# Side-chain preferences of a minibinder against a bacterial amidase

The target was a bacterial N-acetylmuramoyl-L-alanine amidase, an enzyme that cleaves cell-wall peptidoglycan. Its binding site was a largely helical surface, with aliphatic and aromatic side chains flanked by polar and charged ones.

Target sequence: MNLRGLLFILFFSMFSQLYGDKLFTVIIDPGHGGNNIGATHGDILEKHLTLELSMRIKTFFDKHPLKNVSIHFTRTGDIDIPVKNRIEMIEKLKPDFFITIHFNSQKLLSTNRGFEIYYPPDKLSDNSDIKAKSYHKANLSFLYGTVFRDLFLKTNLYSVWKLPLNMFTQKHGFLLFDDTTVPGLLLEVAYVSSPEDRACIENPQFMNDTAWFIYEAIKHITKN

The binder was a helical miniprotein of 63 residues.

Starting sequence: MDDEIKEILDKIKDILRRIIARLNDKLYELLTNGGDAEEIKRIKRIIKILFEILEDVIKMKNQ

Folding the sequences together gives this model.
Amino acid sequence: MNLRGLLFILFFSMFSQLYGDKLFTVIIDPGHGGNNIGATHGDILEKHLTLELSMRIKTFFDKHPLKNVSIHFTRTGDIDIPVKNRIEMIEKLKPDFFITIHFNSQKLLSTNRGFEIYYPPDKLSDNSDIKAKSYHKANLSFLYGTVFRDLFLKTNLYSVWKLPLNMFTQKHGFLLFDDTTVPGLLLEVAYVSSPEDRACIENPQFMNDTAWFIYEAIKHITKN
Amino acid sequence: MDDEIKEILDKIKDILRRIIARLNDKLYELLTNGGDAEEIKRIKRIIKILFEILEDVIKMKNQ
């Protein structure tokens, strides 16, 4: 494709953008739930943290709805949703994007801390349709991941809470990535095993700032 | 870095992301509908270059 062809694609992309009203659908997936408690430290249970953060995200969208954006949740209560059922919900709804929310833990001598962003690798396959879907998903997931990475450095998480961006990389062997066709990110918000990160987690303002960050990233991705 | 230059770099990143997303959608259409092999190869190369440029712009802003 020559420069004129590239400029033509750019022009039509901009024109389509101005006249398009397509709904952009996002699934928020709070990790764990019910009998699946997740990572723990004392009374801190990962299943509660993921739900609390997700409900704060819901509150931001309820109060500040984005044009042509629809937000869905795999759970809104303390219930166990097996990974297979989360995959089925994603594949049945076929959202434009999903975000699975977790909190990390490193049980021994943990000095590791911070926010982590994971995206799916490109999946090798002999099936041409699966290969095309995997490539498309991996590229969009990485692209959306770069929005989160850029915005993180401009947020209170980084500047006020001093939460480092610890990882931005692929996650291999993760079933929500391996068994879905939809672009997605895994967010590991902070380490429950880290004393420094627990000080953040136990402060409601940190959870609110995290929810705001996720809301702003979706707003940026959807061009609102 | 000058605040005006940072704003310009942010806009360039947004433009690059939009172009990559559109080319990625076009590539998916070609791959799933038996599109021309040479067009597919060209679009893959362009996407790779645009990702490299995006990363370069990100690095410039962080300096």

All structures were computed, and the effect of each mutation was inferred from the predicted interface rather than measured. Each trial was compared with the template, the best design up to that point.

## The target-facing sides of helices 1 and 2

In trial 1, as a result of R17G/R22Y/D25Y, predicted affinity decreased sharply. In helix 1 of the template, R17 lay against target L143 and V147 and hydrogen-bonded to the side chain and backbone of target T146. Binder R22 touched target S13, and binder D25 hydrogen-bonded to target H136. The variant could not be placed reliably. Glycine removed a side chain and may have loosened the helix, but its effect was inseparable from those of the tyrosines.

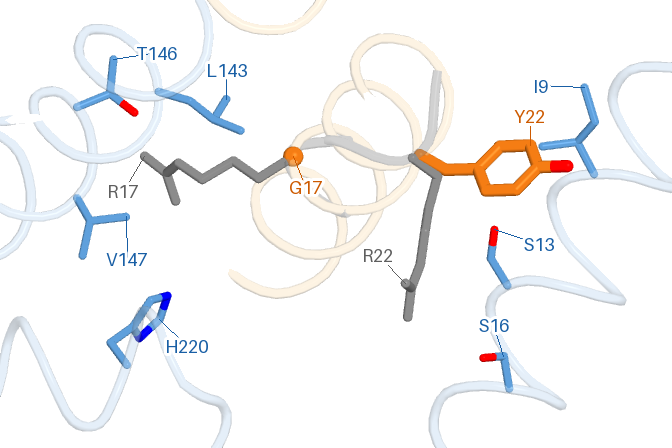
R17G and R22Y overlaid on the template's pose near target S13, L143 and V147, with old side chains gray, new ones orange and target residues blue. These views use one predicted model apiece and draw its polar contacts as dashes; only those that persist from model to model count as bonds in the text.

When R18K was applied in trial 2, predicted binding persisted almost unchanged. Binder R18 had rested against target K223 despite their like charges, whereas the lysine touched target N224. The exchange preserved the positive charge and offered no evident advantage, so R18 was retained.

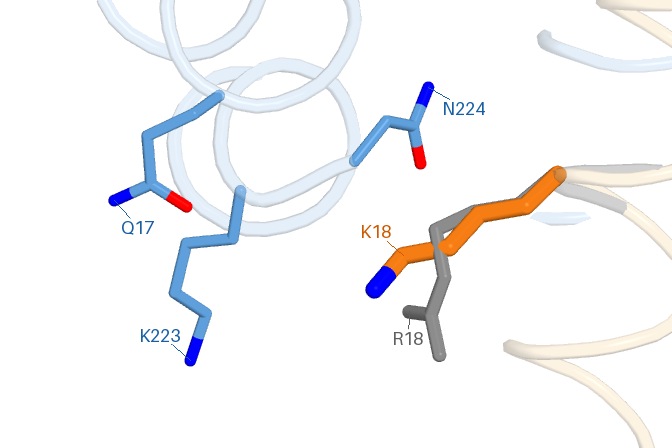
R18K beside target K223 and N224.

Introducing R17K in trial 3 greatly lowered predicted binding. No dependable pose remained to compare with the arginine's contacts at target L143, T146 and V147. Because lysine is also positive, charge alone appeared insufficient. The broad, flat guanidinium group probably supplied packing or hydrogen bonds that a small terminal amine could not.

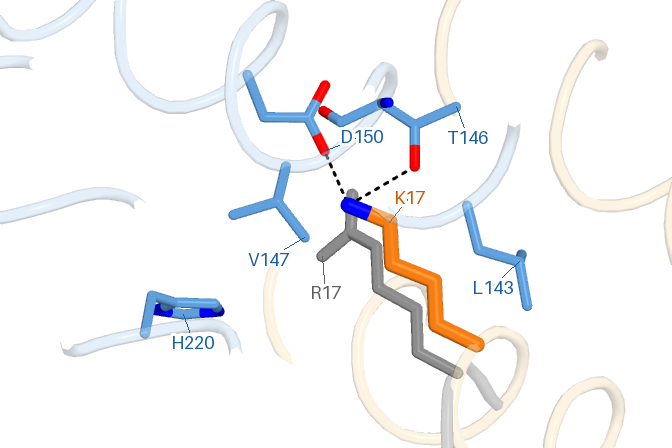
R17K with target L143, T146 and V147.

Adding A21T/L54Q in trial 4 made modelled binding weaker. Binder A21 had grazed target L140 and L143, while L54, in binder helix 2, had grazed target L143 and T146. The variant's placement was uncertain. Both mutations put polar groups near a hydrophobic patch, where shedding water may have been costly, though neither was tested alone.

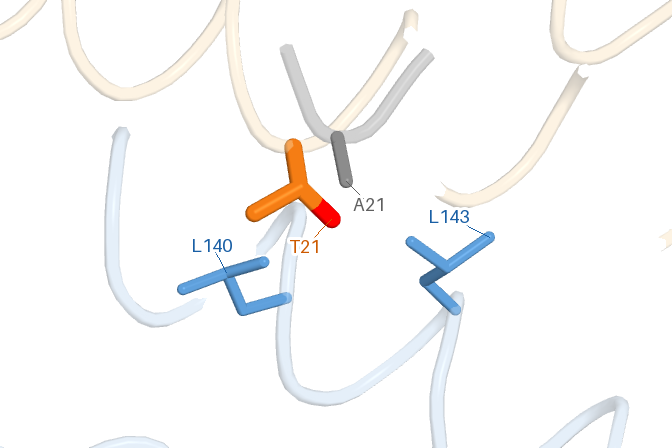
A21T near target L140 and L143.

As a result of D10Y/R17M in trial 5, computed affinity fell steeply, and the binder's position became uncertain. The mutations removed the charge that paired binder D10 with target K154 and the group through which binder R17 hydrogen-bonded to target T146. A slender methionine may have filled the arginine's place poorly, but D10Y could also have contributed.

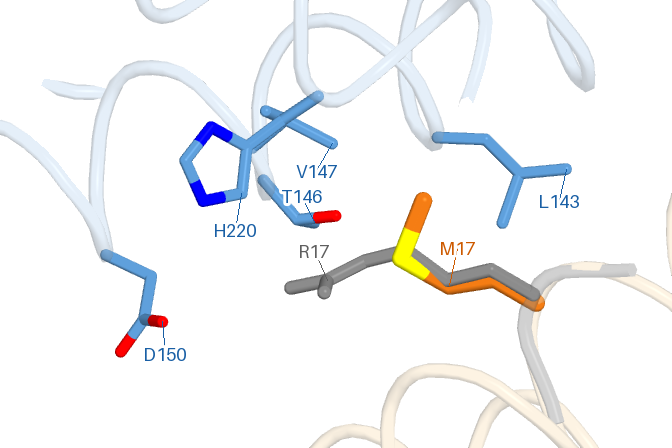
R17M with target L143, T146 and V147.

## The charged edge of the site

When D10T was applied in trial 6, contact with the target was predicted to weaken. The salt bridge to target K154 gave way to a glancing contact, and binder D14 lost its hydrogen bond to target H220. An acid plausibly suited the neighboring lysine better than threonine did, although the lost contacts were not necessarily the whole cause.

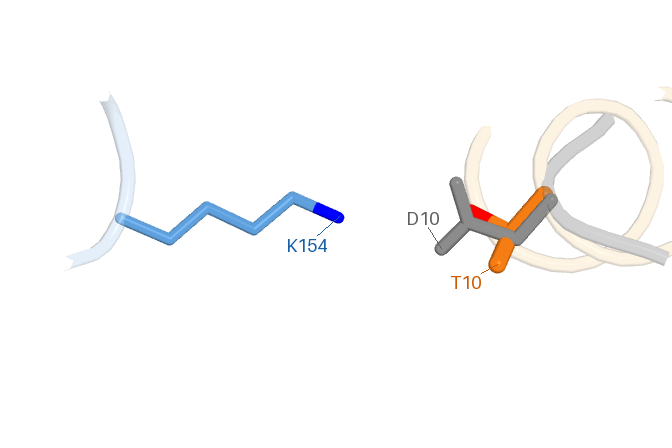
D10T beside target K154.

Introducing R22K in trial 7 left predicted binding essentially intact. Binder R22 had touched target S13, whereas the lysine found no lasting partner. That contact therefore seemed dispensable, but the mutation was not kept.

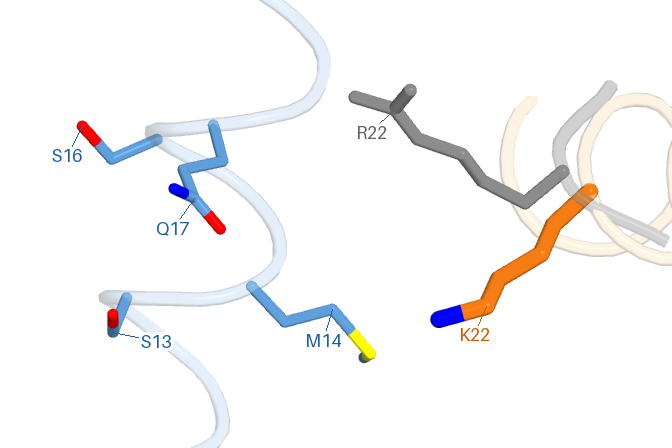
R22K near target S13, M14 and S16.

Adding K13N/R18Y/R42Y in trial 8 made little difference to expected binding, and the template stood. Binder K13 had bridged to target D150 while lying near the like charge of target K154, and asparagine engaged neither. Binder Y18 brushed target S16 instead of K223, and position 42 lost a faint contact with target M1. Binder R17 switched its hydrogen bond from the backbone of target T146 to that of L143. The binder's D10 salt bridge and D14 hydrogen bond also vanished, so either their loss did not fully explain trial 6 or relief of charge repulsion compensated here.

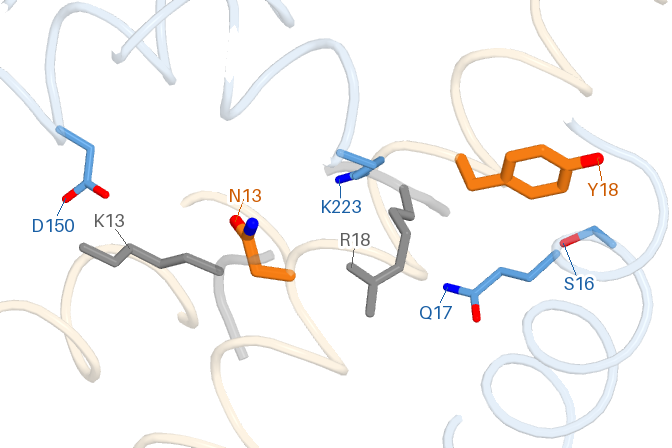
R18Y and K13N with target S16, D150 and K223.

## The surface around target N139 and L143

As a result of I19L/I20N/N24S in trial 9, predicted affinity dropped substantially. Binder I19 had touched target L10, and binder I20 had lain against target L143. Binder N24 had fitted against target H136 and N139, hydrogen-bonding to the backbone of the former and to the latter. The variant had no reliable pose. Serine may have been too short to span those partners, and asparagine too polar for the leucine, but individual contributions were unresolved.

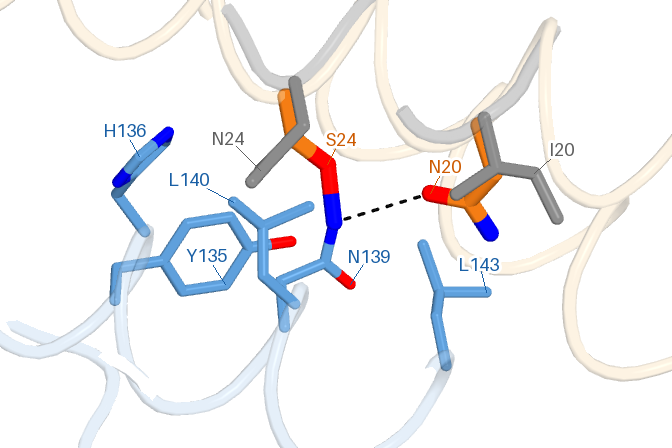
N24S and I20N with target H136, N139 and L143.

When I19T/L54E/K61Y was applied in trial 10, modelled binding weakened greatly, again without a trustworthy placement. K61Y removed a positive charge near target K154, and I19T shortened the side chain touching target L10. L54E put a charge where leucine had skimmed target L143 and T146. Together with trial 4, this suggested that position 54 favored a nonpolar residue, perhaps partly to support the binder's own fold.

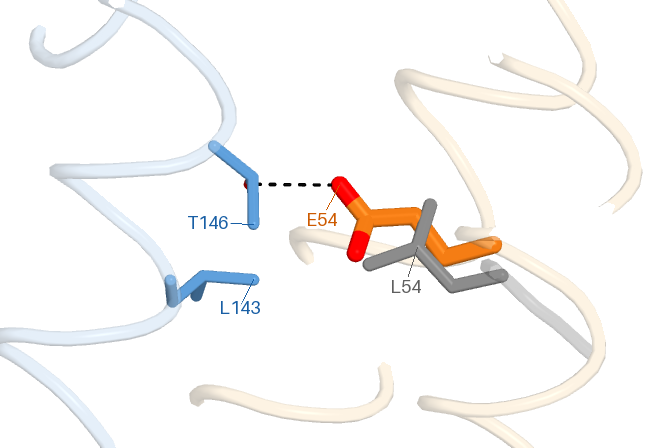
L54E near target L143 and T146.

Introducing R17F/T32M in trial 11 greatly raised predicted binding, and the variant became the template. Binder F17 gave up the hydrogen bonds to target T146, kept contact with L143 and V147, and additionally reached target Y144, I221 and K223. Binder M32 settled against target D129, which threonine had only grazed. Elsewhere, binder K61 gained a salt bridge to target D150, and binder K13 no longer sat close to target K154.

A broad, flat group at position 17 would explain why designs with arginine or phenylalanine fared better than those with glycine, lysine or methionine. The ring's wider hydrophobic contact was a plausible source of the gain, but it was not separated from T32M.

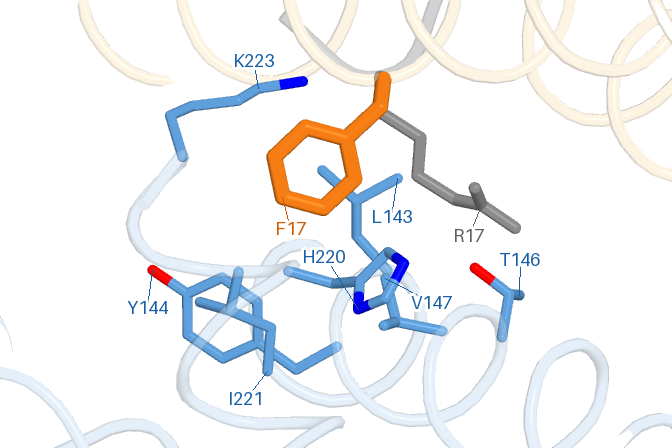
R17F among target L143, Y144, V147 and I221.

Adding I19T in trial 12 made predicted binding neither appreciably tighter nor weaker, and it was not retained. Binder I19 had no persistent target contact in this template, while threonine touched target I9. This tolerance pointed toward L54E or K61Y as the cause of the loss in trial 10, although the template had since changed.

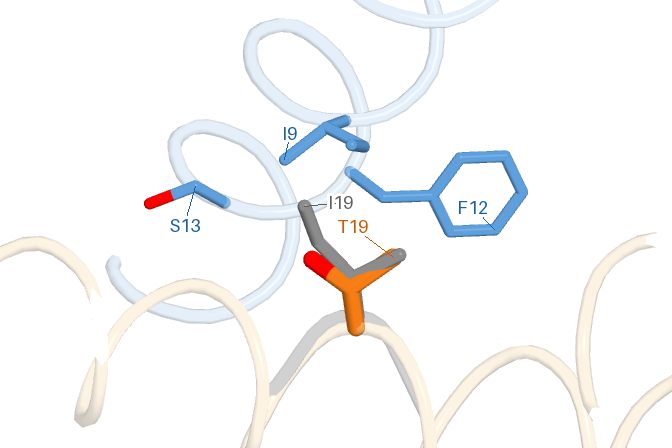
I19T near target I9, F12 and S13, with the template overlaid on the variant's pose.

## The helix ends and flanking positions

As a result of L31M in trial 13, computed affinity increased, and the mutation was carried forward. Both leucine and methionine, near the end of binder helix 1, rested on target A132, but the neighboring binder M32 now did so too. The flexible, unbranched side chain may have let both residues fit around the small alanine.

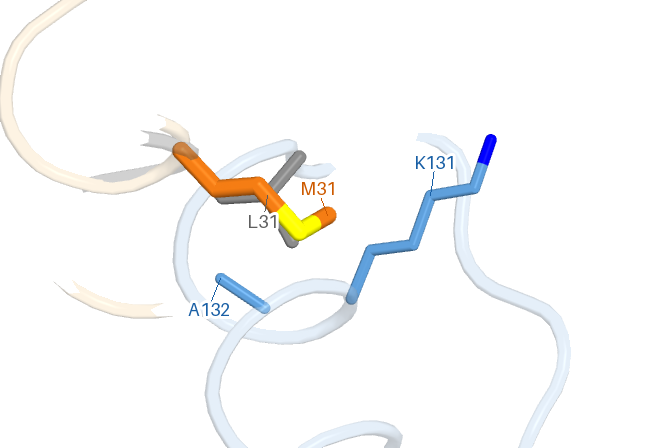
L31M beside target K131 and A132, with the template overlaid on the variant's pose.

When A21V/I58L/M60K was applied in trial 14, contact with the target was predicted to strengthen, and all three mutations entered the template. Binder V21, like alanine, only brushed target L140 and L143, and it lacked the hydroxyl of the threonine tried earlier. Binder I58 had skimmed target T146, R149 and D150, whereas leucine sat against D150. Position 60 made no consistent target contact before or after. Closer packing at 58 or a more water-compatible surface at 60 could have helped, but no mutation was isolated.

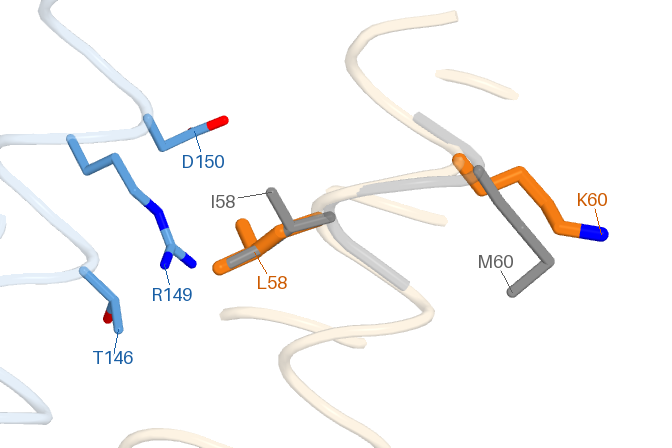
I58L and M60K with target T146, R149 and D150.

Introducing K26W in trial 15 left expected binding about the same, and K26 was kept. Neither side chain at this helix 1 position engaged the target steadily, so the large ring apparently found no useful surface.

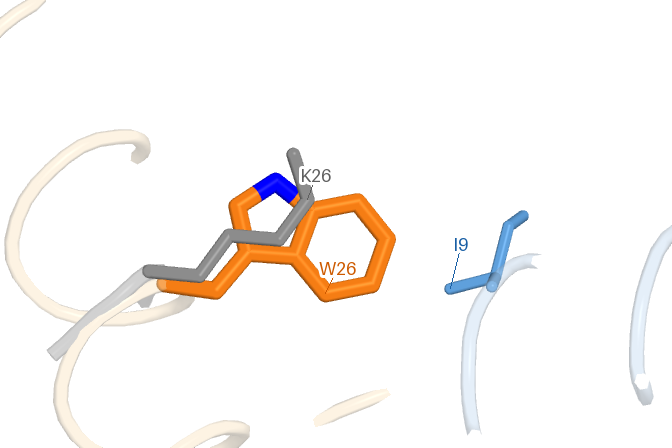
K26W with target I9.

## The interface as a whole

The best design came from trial 14 and carried R17F/A21V/L31M/T32M/I58L/M60K. Its interface was modelled with confidence, and its predicted binding was far better than that of the starting design.

Final sequence: MDDEIKEILDKIKDILFRIIVRLNDKLYELMMNGGDAEEIKRIKRIIKILFEILEDVLKKKNQ

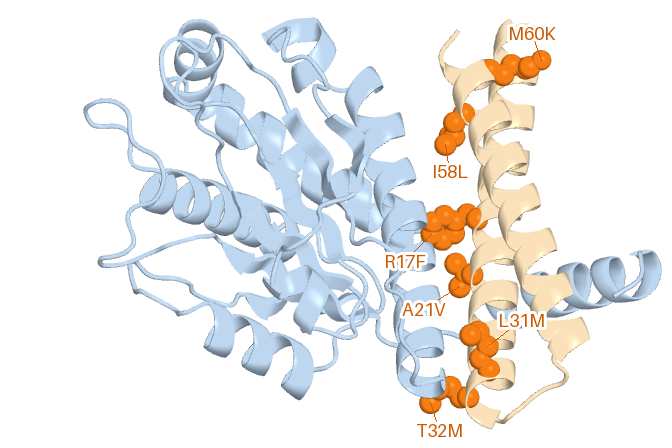
The final complex, with the target pale blue, the binder pale orange and side chains that differ from the start as orange spheres.

The predictions favored a hydrophobic center, with an aromatic ring at binder position 17 against target L143, Y144, V147 and I221, and binder I20 and F51 also covering L143. They favored flexible methionines at 31 and 32, joining binder Y28 around target A132, and nonpolar residues at 21, 54 and 58.

Polar contacts bordered this center. Binder N24 and D25 hydrogen-bonded to target H136, with N24 also reaching N139, while binder D14, E55 and K61 paired with target K223, R149 and D150, respectively. Most of these preferences rested on combined mutations or modelled contacts alone.

Binder positions 18, 19, 22 and 26 each tolerated a single substitution. The clearest changes to avoid were lysine at 17 and threonine at 10. Less certainly, the predictions disfavored glycine or methionine at 17, a shorter side chain at 24, and polar or charged groups at 20, 21 and 54, beside target L143.